An antibody Fv against the helical face of SufE

The surface this antibody covers is mostly one long helix near the target's C-terminus, with a shorter helical stretch and a loop alongside. The target is the cysteine desulfuration protein SufE from Bacteroidota. The structures and effects described here come from computer prediction, not measurement, and real binding may differ.

The target sequence: MNNIELKAKQIEDEFAIFDDWMDRYNILIDKARNLEPLDPKYKTPQYLINGCQSQLWLYCENKDGRLFCKADGDAIITKGMAAIVLELVNGEPLQDIINYNFEVFDIIGLHSHLSPTRSNGLRSLIKQVKLYAEAYLLKNINDDKQR

The starting heavy and light chains: VH: DVQLQESGPSLVKPSQTLSLTCSVTGDSANSLLSSWIRKFPGNRLEYMGYVFLDEETYYNPSLKSRISITRDTSKNQYYLDLNSVTTEDTATYYCANGVAYYWGQGTLVTVSA VL: DIVLTQSPATLSVTPGNSVSLSCRASQSISYFLHWYQQKSHESPRLLIKYTSQRDSGIPSRFRGRGRGTRFRLSINSVETEDFGMYFCQQSYTAPITFGGGTKLEIK

The predicted pose of the binder on its target:
């Protein structure tokens, strides 16, 4: 079990404390409010996640083969979902992110309680995080060869 | 979601520079790696190189100093320049996004006197 | 450079039957092997990434497996739209390389 899977288990346990979905939405709202601000220079079309009705920006960087992402958005539930994704992936090896299927969102039942638009937004965010991880993995391999 | 379209000449003379443009539309925010791939007659594919979000480039050693890949994010375009072409550079040229997940339609470039 | 050898070069099949395509690497590439389909007059399309992960919208009849130097793409119950070229590609080490392709054609 890698560290992403351990983090996912902790998130599953956090949501399992509450049976009521209003309480579970409050978890998302709290995570959104604690999300580190994204530098405004990244709030441009280049970093905008397509497939969200609301605006959601994502910027990721690579440090020593590990991914570090920041996000911001104009809708509190969308920001809460982004916060969970970032908790799972930040500081984790690129390869582990690429191989993780984000099944935690199914296990906590988030897809069944989101509108179709919000579910598509989450799916697009996860796809974009994986694209960053895959791009950096390739770039790191090629950088070693160009020396 | 993302569409890539190659443009440029279909015929180039030996020793000249082949210049192609890739125009990216649709899901352009996902253009982290902007790459060029070519397919020779006989179905052999070659990954030519890329330009990354931070302008850093990678070039296939087989192309060495002949290749330049650049981008203009304000136009959602990136470019291939291949210098000193020979008939062996005749191929279909594809632009691609990501690790080669999204491909353009391809443009045949013939190098002939 | 890592050489990817695809076999067979051509595979003839009647629609409804199942097939398996092989890709062998000249050295271990762990699980960093990807599969593309290119139909006549079309650009390549990603089918499978990282050995076994189907890309979005790819039918479940396409399955990938393997590790190290030996990889296979299976197509269960081939449909008429499946005919075309199939390429494997590795991203384990630079330069990125492709296999020579397998042509899947109607019997």
């Amino acid at each position: 079990m890698n560290n992403i899977e351990l983090k996912a288990k902790q998130i599953e346990d956090e949501f399992a404390i509450f049976d009521d979905w209003m309480d579970r939405y409050n978890i998302l709202i709290d995570k959104a409010r604690n999300l580190e601000p994204l530098d405004p220079k990244y709030k441009t079309p280049q970093y905008l996640i397509n497939g969200c009705q609301s605006q959601l920006w994502l910027y990721c960087e690579n440090k020593d083969g590990r991914l570090f992402c920041k996000a911001d958005g104009d809708a509190i539930i969308t920001k809460g979902m982004a916060a969970i994704v970032l908790e799972l992936v930040n500081g984790e090896p690129l390869q582990d992110i690429i191989n993780y299927n984000f099944e935690v969102f199914d296990i906590i039942g988030l897809h069944s309680h989101l509108s179709p638009t919000r579910s598509n937004g989450l799916r697009s965010l996860i796809k974009q995080v994986k694209l960053y991880a895959e791009a950096y993995l390739l770039k790191n391999i090629n950088d070693d060869k160009q020396r | 979601d993302v569409q890539l379209q190659e443009s440029g000449p279909s015929l180039v003379k030996p020793s000249q520079t082949l210049s192609l443009t890739c125009s990216v539309t649709g899901d352009s925010a996902n253009s982290l790696l902007s790459s060029w791939i070519r397919k020779f007659p006989g179905n052999r594919l070659e990954y030519m190189g890329y330009v990354f979000l931070d302008e850093e480039t990678y070039y296939n050693p087989s192309l060495k100093s002949r290749i330049s890949i650049t981008r203009d994010t304000s136009k959602n375009q990136y470019y291939l320049d291949l210098n000193s072409v020979t008939t062996e550079d005749t191929a279909t040229y594809y632009c691609a996004n990501g690790v080669a997940y999204y491909w353009g339609q391809g443009t045949l470039v013939t190098v002939s006197a | 450079d890592i050489v990817l050898t695809q076999s067979p070069a051509t595979l003839s099949v009647t629609p409804g039957n199942s097939v398996s395509l092989s890709c062998r690497a000249s050295q271990s590439i762990s699980y960093f092997l990807h599969w593309y389909q290119q139909k006549s007059h079309e650009s390549p399309r990603l089918l499978i990434k990282y050995t076994s992960q189907r890309d979005s919208g790819i039918p479940s009849r396409f399955r990938g497996r393997g590790r190290g130097t030996r990889f296979r793409l299976s197509i269960n119950s081939v449909e008429t739209e499946d005919f075309g070229m199939y390429f494997c590609q590795q991203s384990y080490t630079a330069p990125i390389t492709f296999g020579g392709g397998t042509k899947l054609e109607i019997k």

Numbering runs sequentially along each chain, without an antibody numbering scheme. The long helix presents a nonpolar strip, including L131, A135 and L138, bordered by E134, K139, N142 and K145. The starting design is our first lead.

We begin with heavy-chain E56S and light-chain A94L. The glutamate forms a salt bridge with target K139 but lies near the like-charged D143, and the alanine rests against target N142 and K145. With these mutations, the binder is predicted to grip the target better. The serine only grazes K139, while the leucine packs against L138 and N142 and hydrogen-bonds to K145 through its backbone. Less repulsion, more nonpolar burial or both could be responsible. This pair becomes the current lead.

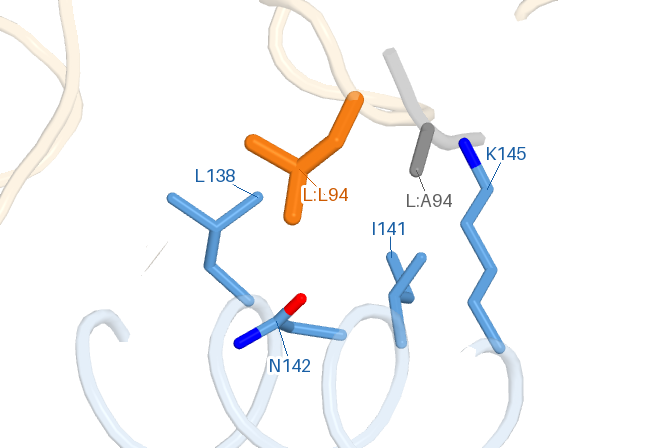
Light-chain A94L beside target L138, I141, N142 and K145, with the old side chain gray, the new one orange and target residues blue. Each close-up shows one of several predicted models, with close polar atoms joined by dashes; the text goes by what most predictions agree on, which may be fewer bonds.

Trial 2 combines heavy-chain F52H with light-chain P95W. The phenylalanine lies against target A135, Y136 and K139, and the proline just reaches K145. Under these mutations, predicted affinity goes down sharply. The complex cannot be modelled reliably, so new contacts are unknown. A more polar ring or a reshaped light-chain loop might be the cause.

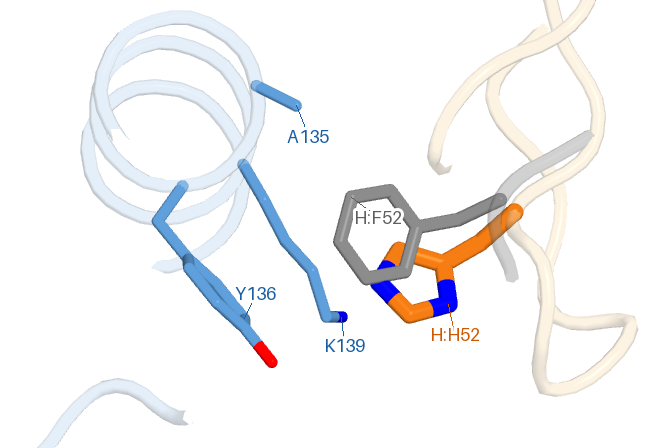
Heavy-chain F52H with target A135, Y136 and K139.

Trial 3 makes light-chain T93D, where the CDR-L3 threonine only brushes target I141 and K145. The predicted effect on the binder's hold: tighter. The aspartate forms a salt bridge with K145, probably turning a marginal position into a useful one. Light-chain L94 also reaches target I141 and heavy-chain L53 meets Y47, though heavy-chain V99 leaves L138. T93D joins the current lead.

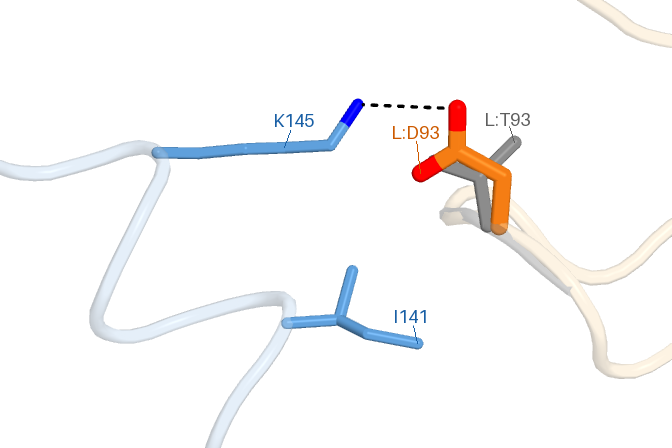
Light-chain T93D with target I141 and K145.

Trial 4 pairs heavy-chain F52M and Y58T, replacing the CDR-H2 rings against target A135, Y136 and K139, and against N142, respectively. Due to these mutations, the modelled interaction is undermined. The methionine misses Y136. The threonine hydrogen-bonds to N142, but heavy-chain Y50 and T57 stop doing so. Losing either ring could matter, and both mutations are dropped.

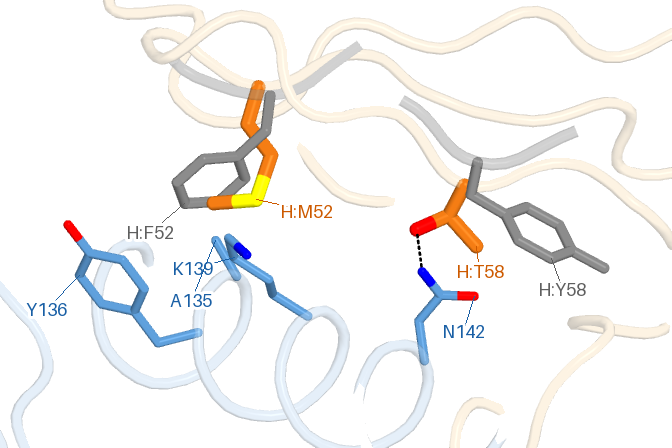
Heavy-chain F52M and Y58T with target A135, Y136, K139 and N142.

Trial 5 brings heavy-chain Y50K and light-chain S91T. The tyrosine packs against target L138 and N142 and hydrogen-bonds to N142, while the serine skims L138 and I141. Engagement of the target by this variant is predicted to wane. The lysine keeps only L138, the threonine makes no consistent contact, and neighboring heavy-chain contacts shift. The missing tyrosine is a plausible cause, though not isolated here.

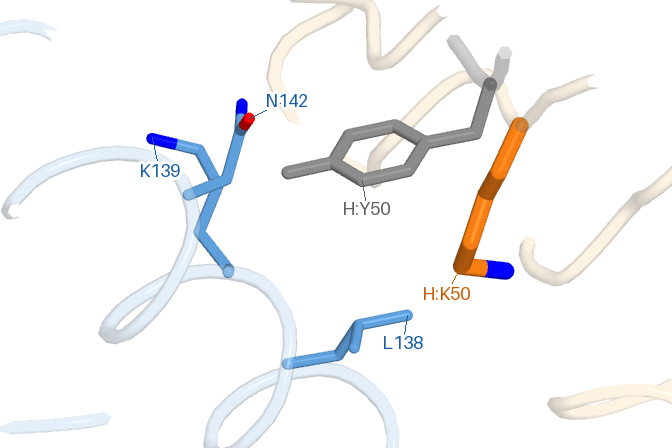
Heavy-chain Y50K with target L138, K139 and N142.

Trial 6 changes that same tyrosine, against target L138 and N142, on its own. With heavy-chain Y50R, the binder is expected to grip much worse. The arginine hardly reaches K139 and N142, and heavy-chain T57 loses its backbone hydrogen bond to N142. A flexible positive side chain seems a poor substitute for a ring that covers leucine while its hydroxyl meets an amide.

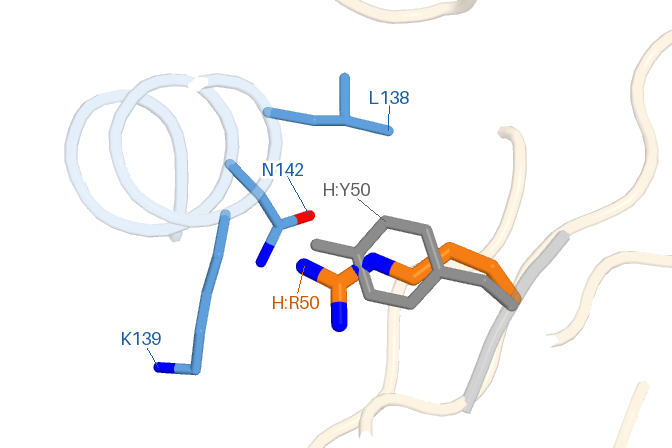
Heavy-chain Y50R with target L138, K139 and N142.

Trial 7 moves to CDR-H1 with heavy-chain D27N and S28M. The aspartate rests on target N50, and the serine grazes P45 and Q46. Under this pair, predicted affinity holds about steady. The asparagine hydrogen-bonds to the backbone of target L48, the methionine finds no lasting partner, and some CDR-H2 packing disappears. Gains and losses may cancel, and the current lead stays.

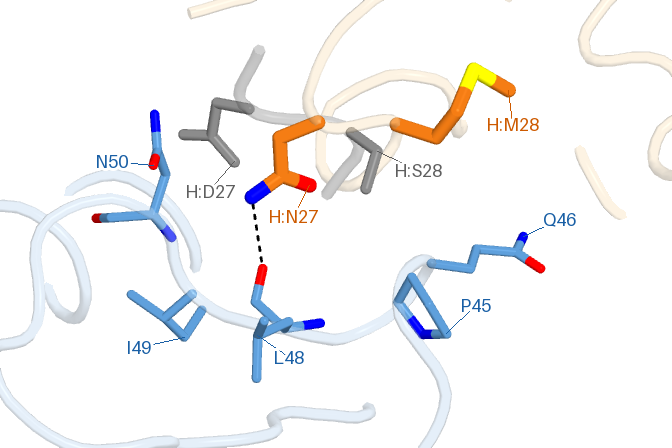
Heavy-chain D27N and S28M with target P45, Q46, L48, I49 and N50.

Trial 8 makes heavy-chain L33Y and light-chain Y50N. The leucine sits on target A135 and L138, and the CDR-L2 tyrosine on I98 and E134. The predicted effect on the hold: far looser. The new tyrosine keeps the leucine's contacts and hydrogen-bonds to the target backbone at A135 and K139, but the asparagine scarcely meets E134 and heavy-chain Y50 leaves L138. Crowding at one site or a gap at the other could explain it.

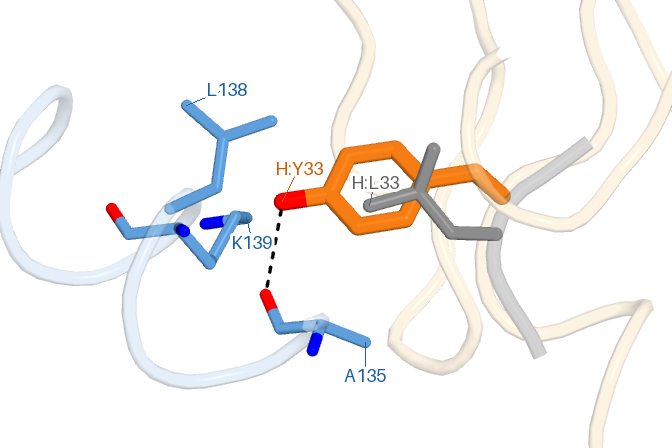
Heavy-chain L33Y with target A135, L138 and K139.

Trial 9 tests heavy-chain F52V alone, replacing the ring against target A135, Y136 and K139. Due to F52V, the predicted interaction is weakened. Of those partners, the valine reaches only K139. Being nonpolar is apparently not enough, and the ring's breadth probably matters too.

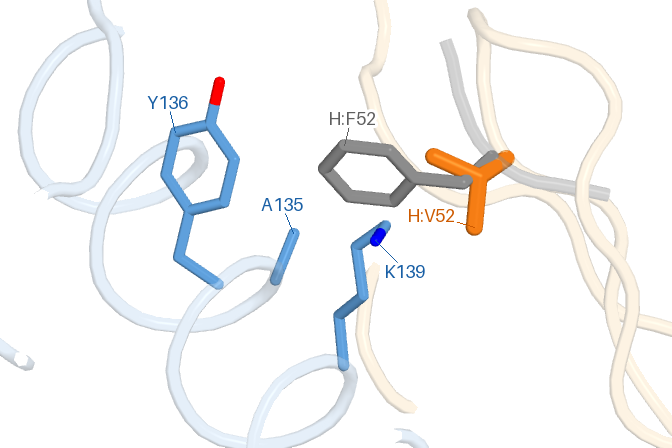
Heavy-chain F52V with target A135, Y136 and K139.

Trial 10 combines heavy-chain L32P and Y101F. In the current lead, the leucine touches target Y132 and A135, and the CDR-H3 tyrosine lies against E134. Engagement by this variant is predicted to intensify. The proline adds L131 to the leucine's partners, and the phenylalanine stays on E134. Proline may fit snugly and stiffen CDR-H1, or shedding the hydroxyl may ease burial of the ring. We cannot divide the credit, and both enter the current lead.

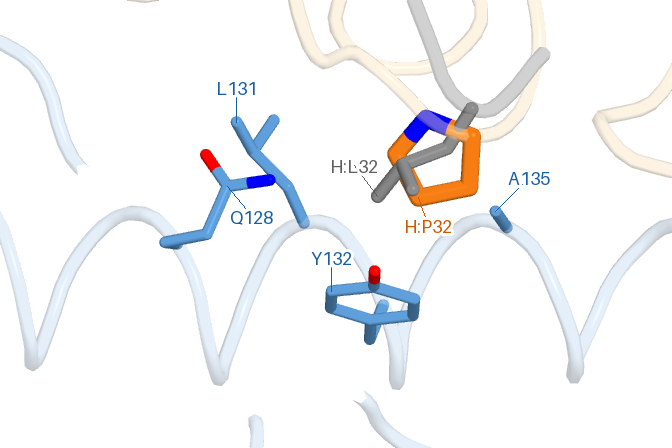
Heavy-chain L32P with target Q128, L131, Y132 and A135.

Trial 11 makes heavy-chain N30D and P32R. The asparagine hydrogen-bonds to the backbone of target L48 and, through its own backbone, to Q128. The proline covers L131, Y132 and A135. With these mutations, the predicted grip is worse. The aspartate loses those bonds, and the arginine trades L131 and A135 for Y47 and a hydrogen bond to Y132. Either the lost bonds or the uncovered nonpolar patch could be costly.

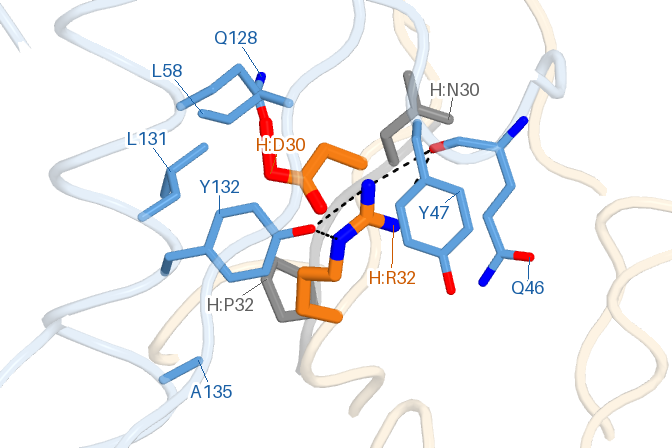
Heavy-chain P32R and N30D with target Q46, Y47, L58, Q128, L131, Y132 and A135.

Trial 12 is heavy-chain Y58F, at the tyrosine resting on target N142. Under Y58F, computed affinity is essentially level. The phenylalanine packs there too, suggesting that the hydroxyl contributes little. The current lead keeps its tyrosine.

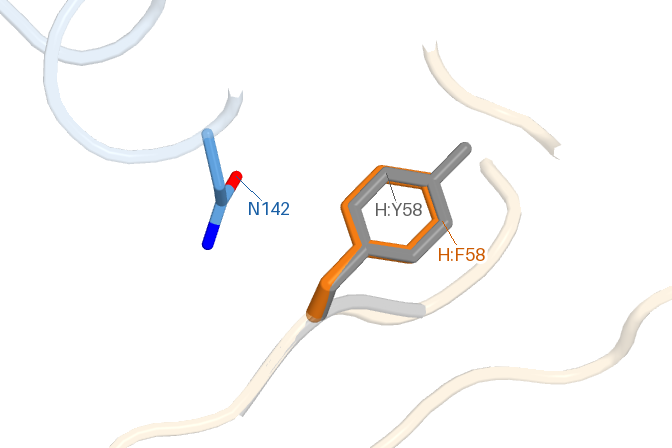
Heavy-chain Y58F with target N142.

Trial 13 replaces that tyrosine against target N142 through heavy-chain Y58H. The expected effect on the hold: looser. Histidine keeps the contact and even adds a hydrogen bond, so the contacts alone do not explain this. Since threonine also bonded here in a weaker design, a larger, less polar ring may be worth more than that bond.

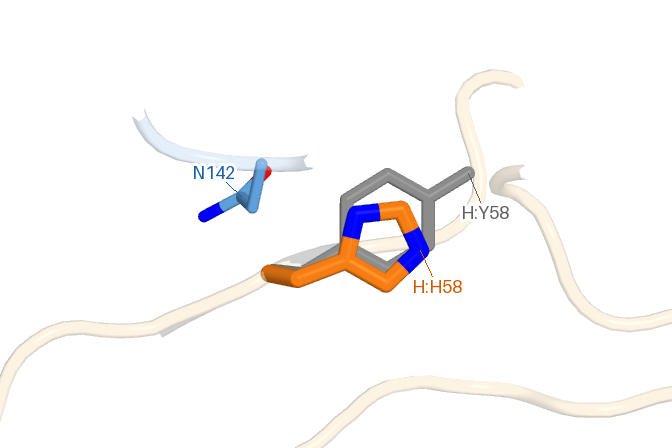
Heavy-chain Y58H with target N142.

Trial 14 makes light-chain K49M, at a framework lysine that forms a salt bridge with target E134. Due to K49M, the modelled interaction suffers. Methionine is similarly long but neutral, and merely brushes target K130. The likely cost is leaving E134 without its countercharge.

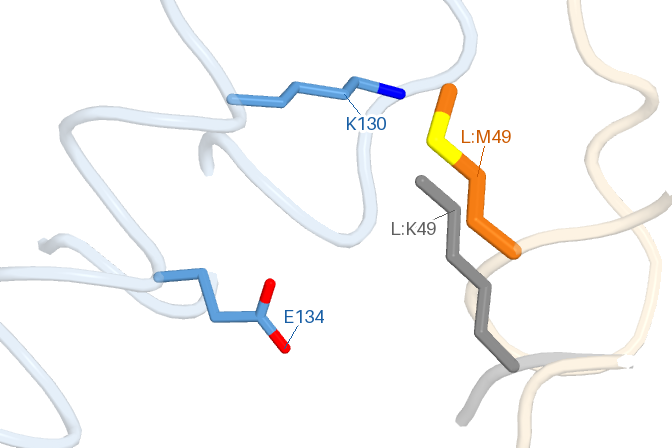
Light-chain K49M with target K130 and E134.

Trial 15 pairs heavy-chain F52E with light-chain Y92V. The phenylalanine spans target A135, Y136 and K139, while the tyrosine only skims I141. Predicted engagement falls off steeply. The glutamate gains a salt bridge with K139, and the valine packs on I141 and bonds to N142 through its backbone. However, the glutamate misses A135 and Y136, heavy-chain P32 leaves A135, and heavy-chain L33 and Y50 leave L138. New polar bonds seemingly cannot repay that lost packing, whichever mutation causes it.

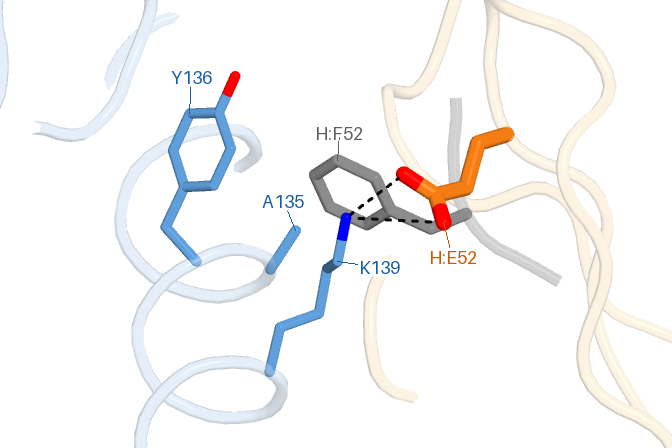
Heavy-chain F52E with target A135, Y136 and K139.

Trial 16 is heavy-chain P32F, at the proline on target L131, Y132 and A135. With P32F, the binder is predicted to grip less well. The phenylalanine touches the same residues, but heavy-chain N30 loses its backbone bond to target Q128, and heavy-chain L53 leaves Q46. Extra bulk or lost rigidity may displace these neighbors, so the proline stays.

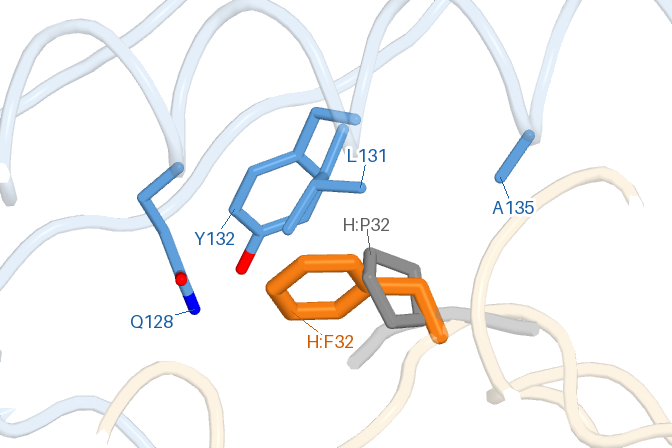
Heavy-chain P32F with target Q128, L131, Y132 and A135.

Trial 17 makes heavy-chain D27I, at the aspartate resting on target N50. Under D27I, predicted affinity stays about the same. The isoleucine only grazes N50. Together with the earlier asparagine, this suggests a tolerant position, and the current lead is unchanged.

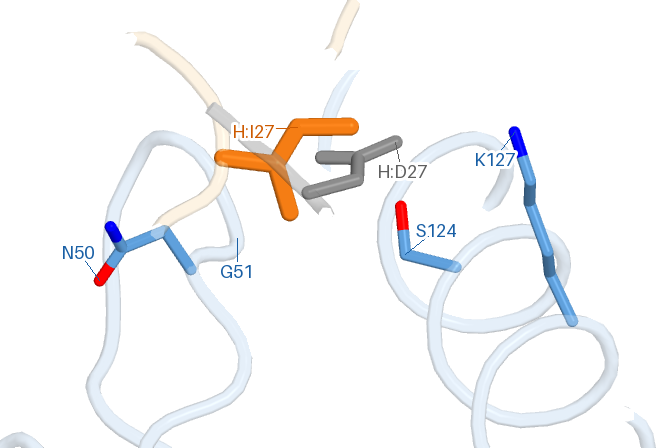
Heavy-chain D27I with target N50, G51, S124 and K127.

The best design overall comes from trial 10 and carries heavy-chain L32P, E56S and Y101F with light-chain T93D and A94L. It is predicted to bind far better than the start, with a confidently modelled interface.

Its sequences are: VH: DVQLQESGPSLVKPSQTLSLTCSVTGDSANSPLSSWIRKFPGNRLEYMGYVFLDESTYYNPSLKSRISITRDTSKNQYYLDLNSVTTEDTATYYCANGVAFYWGQGTLVTVSA VL: DIVLTQSPATLSVTPGNSVSLSCRASQSISYFLHWYQQKSHESPRLLIKYTSQRDSGIPSRFRGRGRGTRFRLSINSVETEDFGMYFCQQSYDLPITFGGGTKLEIK

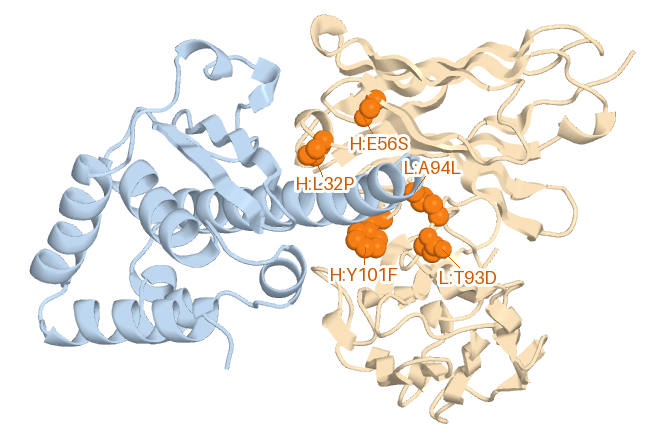
The whole final complex, with the target pale blue, the binder pale orange and side chains that differ from the start as orange spheres.

So what does this target want? The predictions favor close nonpolar cover along its helix: compact heavy-chain P32 on L131, Y132 and A135, and heavy-chain L33 and light-chain L94 on L138. They favor large aromatic rings at heavy-chain 50, 52 and 58, with tyrosine at 50 bonding to target N142, phenylalanine at 52, and either at 58. Light-chain Y50, against target I98 and E134, also looks worth keeping, though it was never changed alone.

Around that core, they favor complementary charges: light-chain K49 for target E134 and light-chain D93 for target K145. Heavy-chain D54 pairs with target K139 but is untested, while heavy-chain 27 appears forgiving. The predictions argue against bulk at heavy-chain 32, positive charge at heavy-chain 50, and giving up a well-packed ring to gain a hydrogen bond or salt bridge.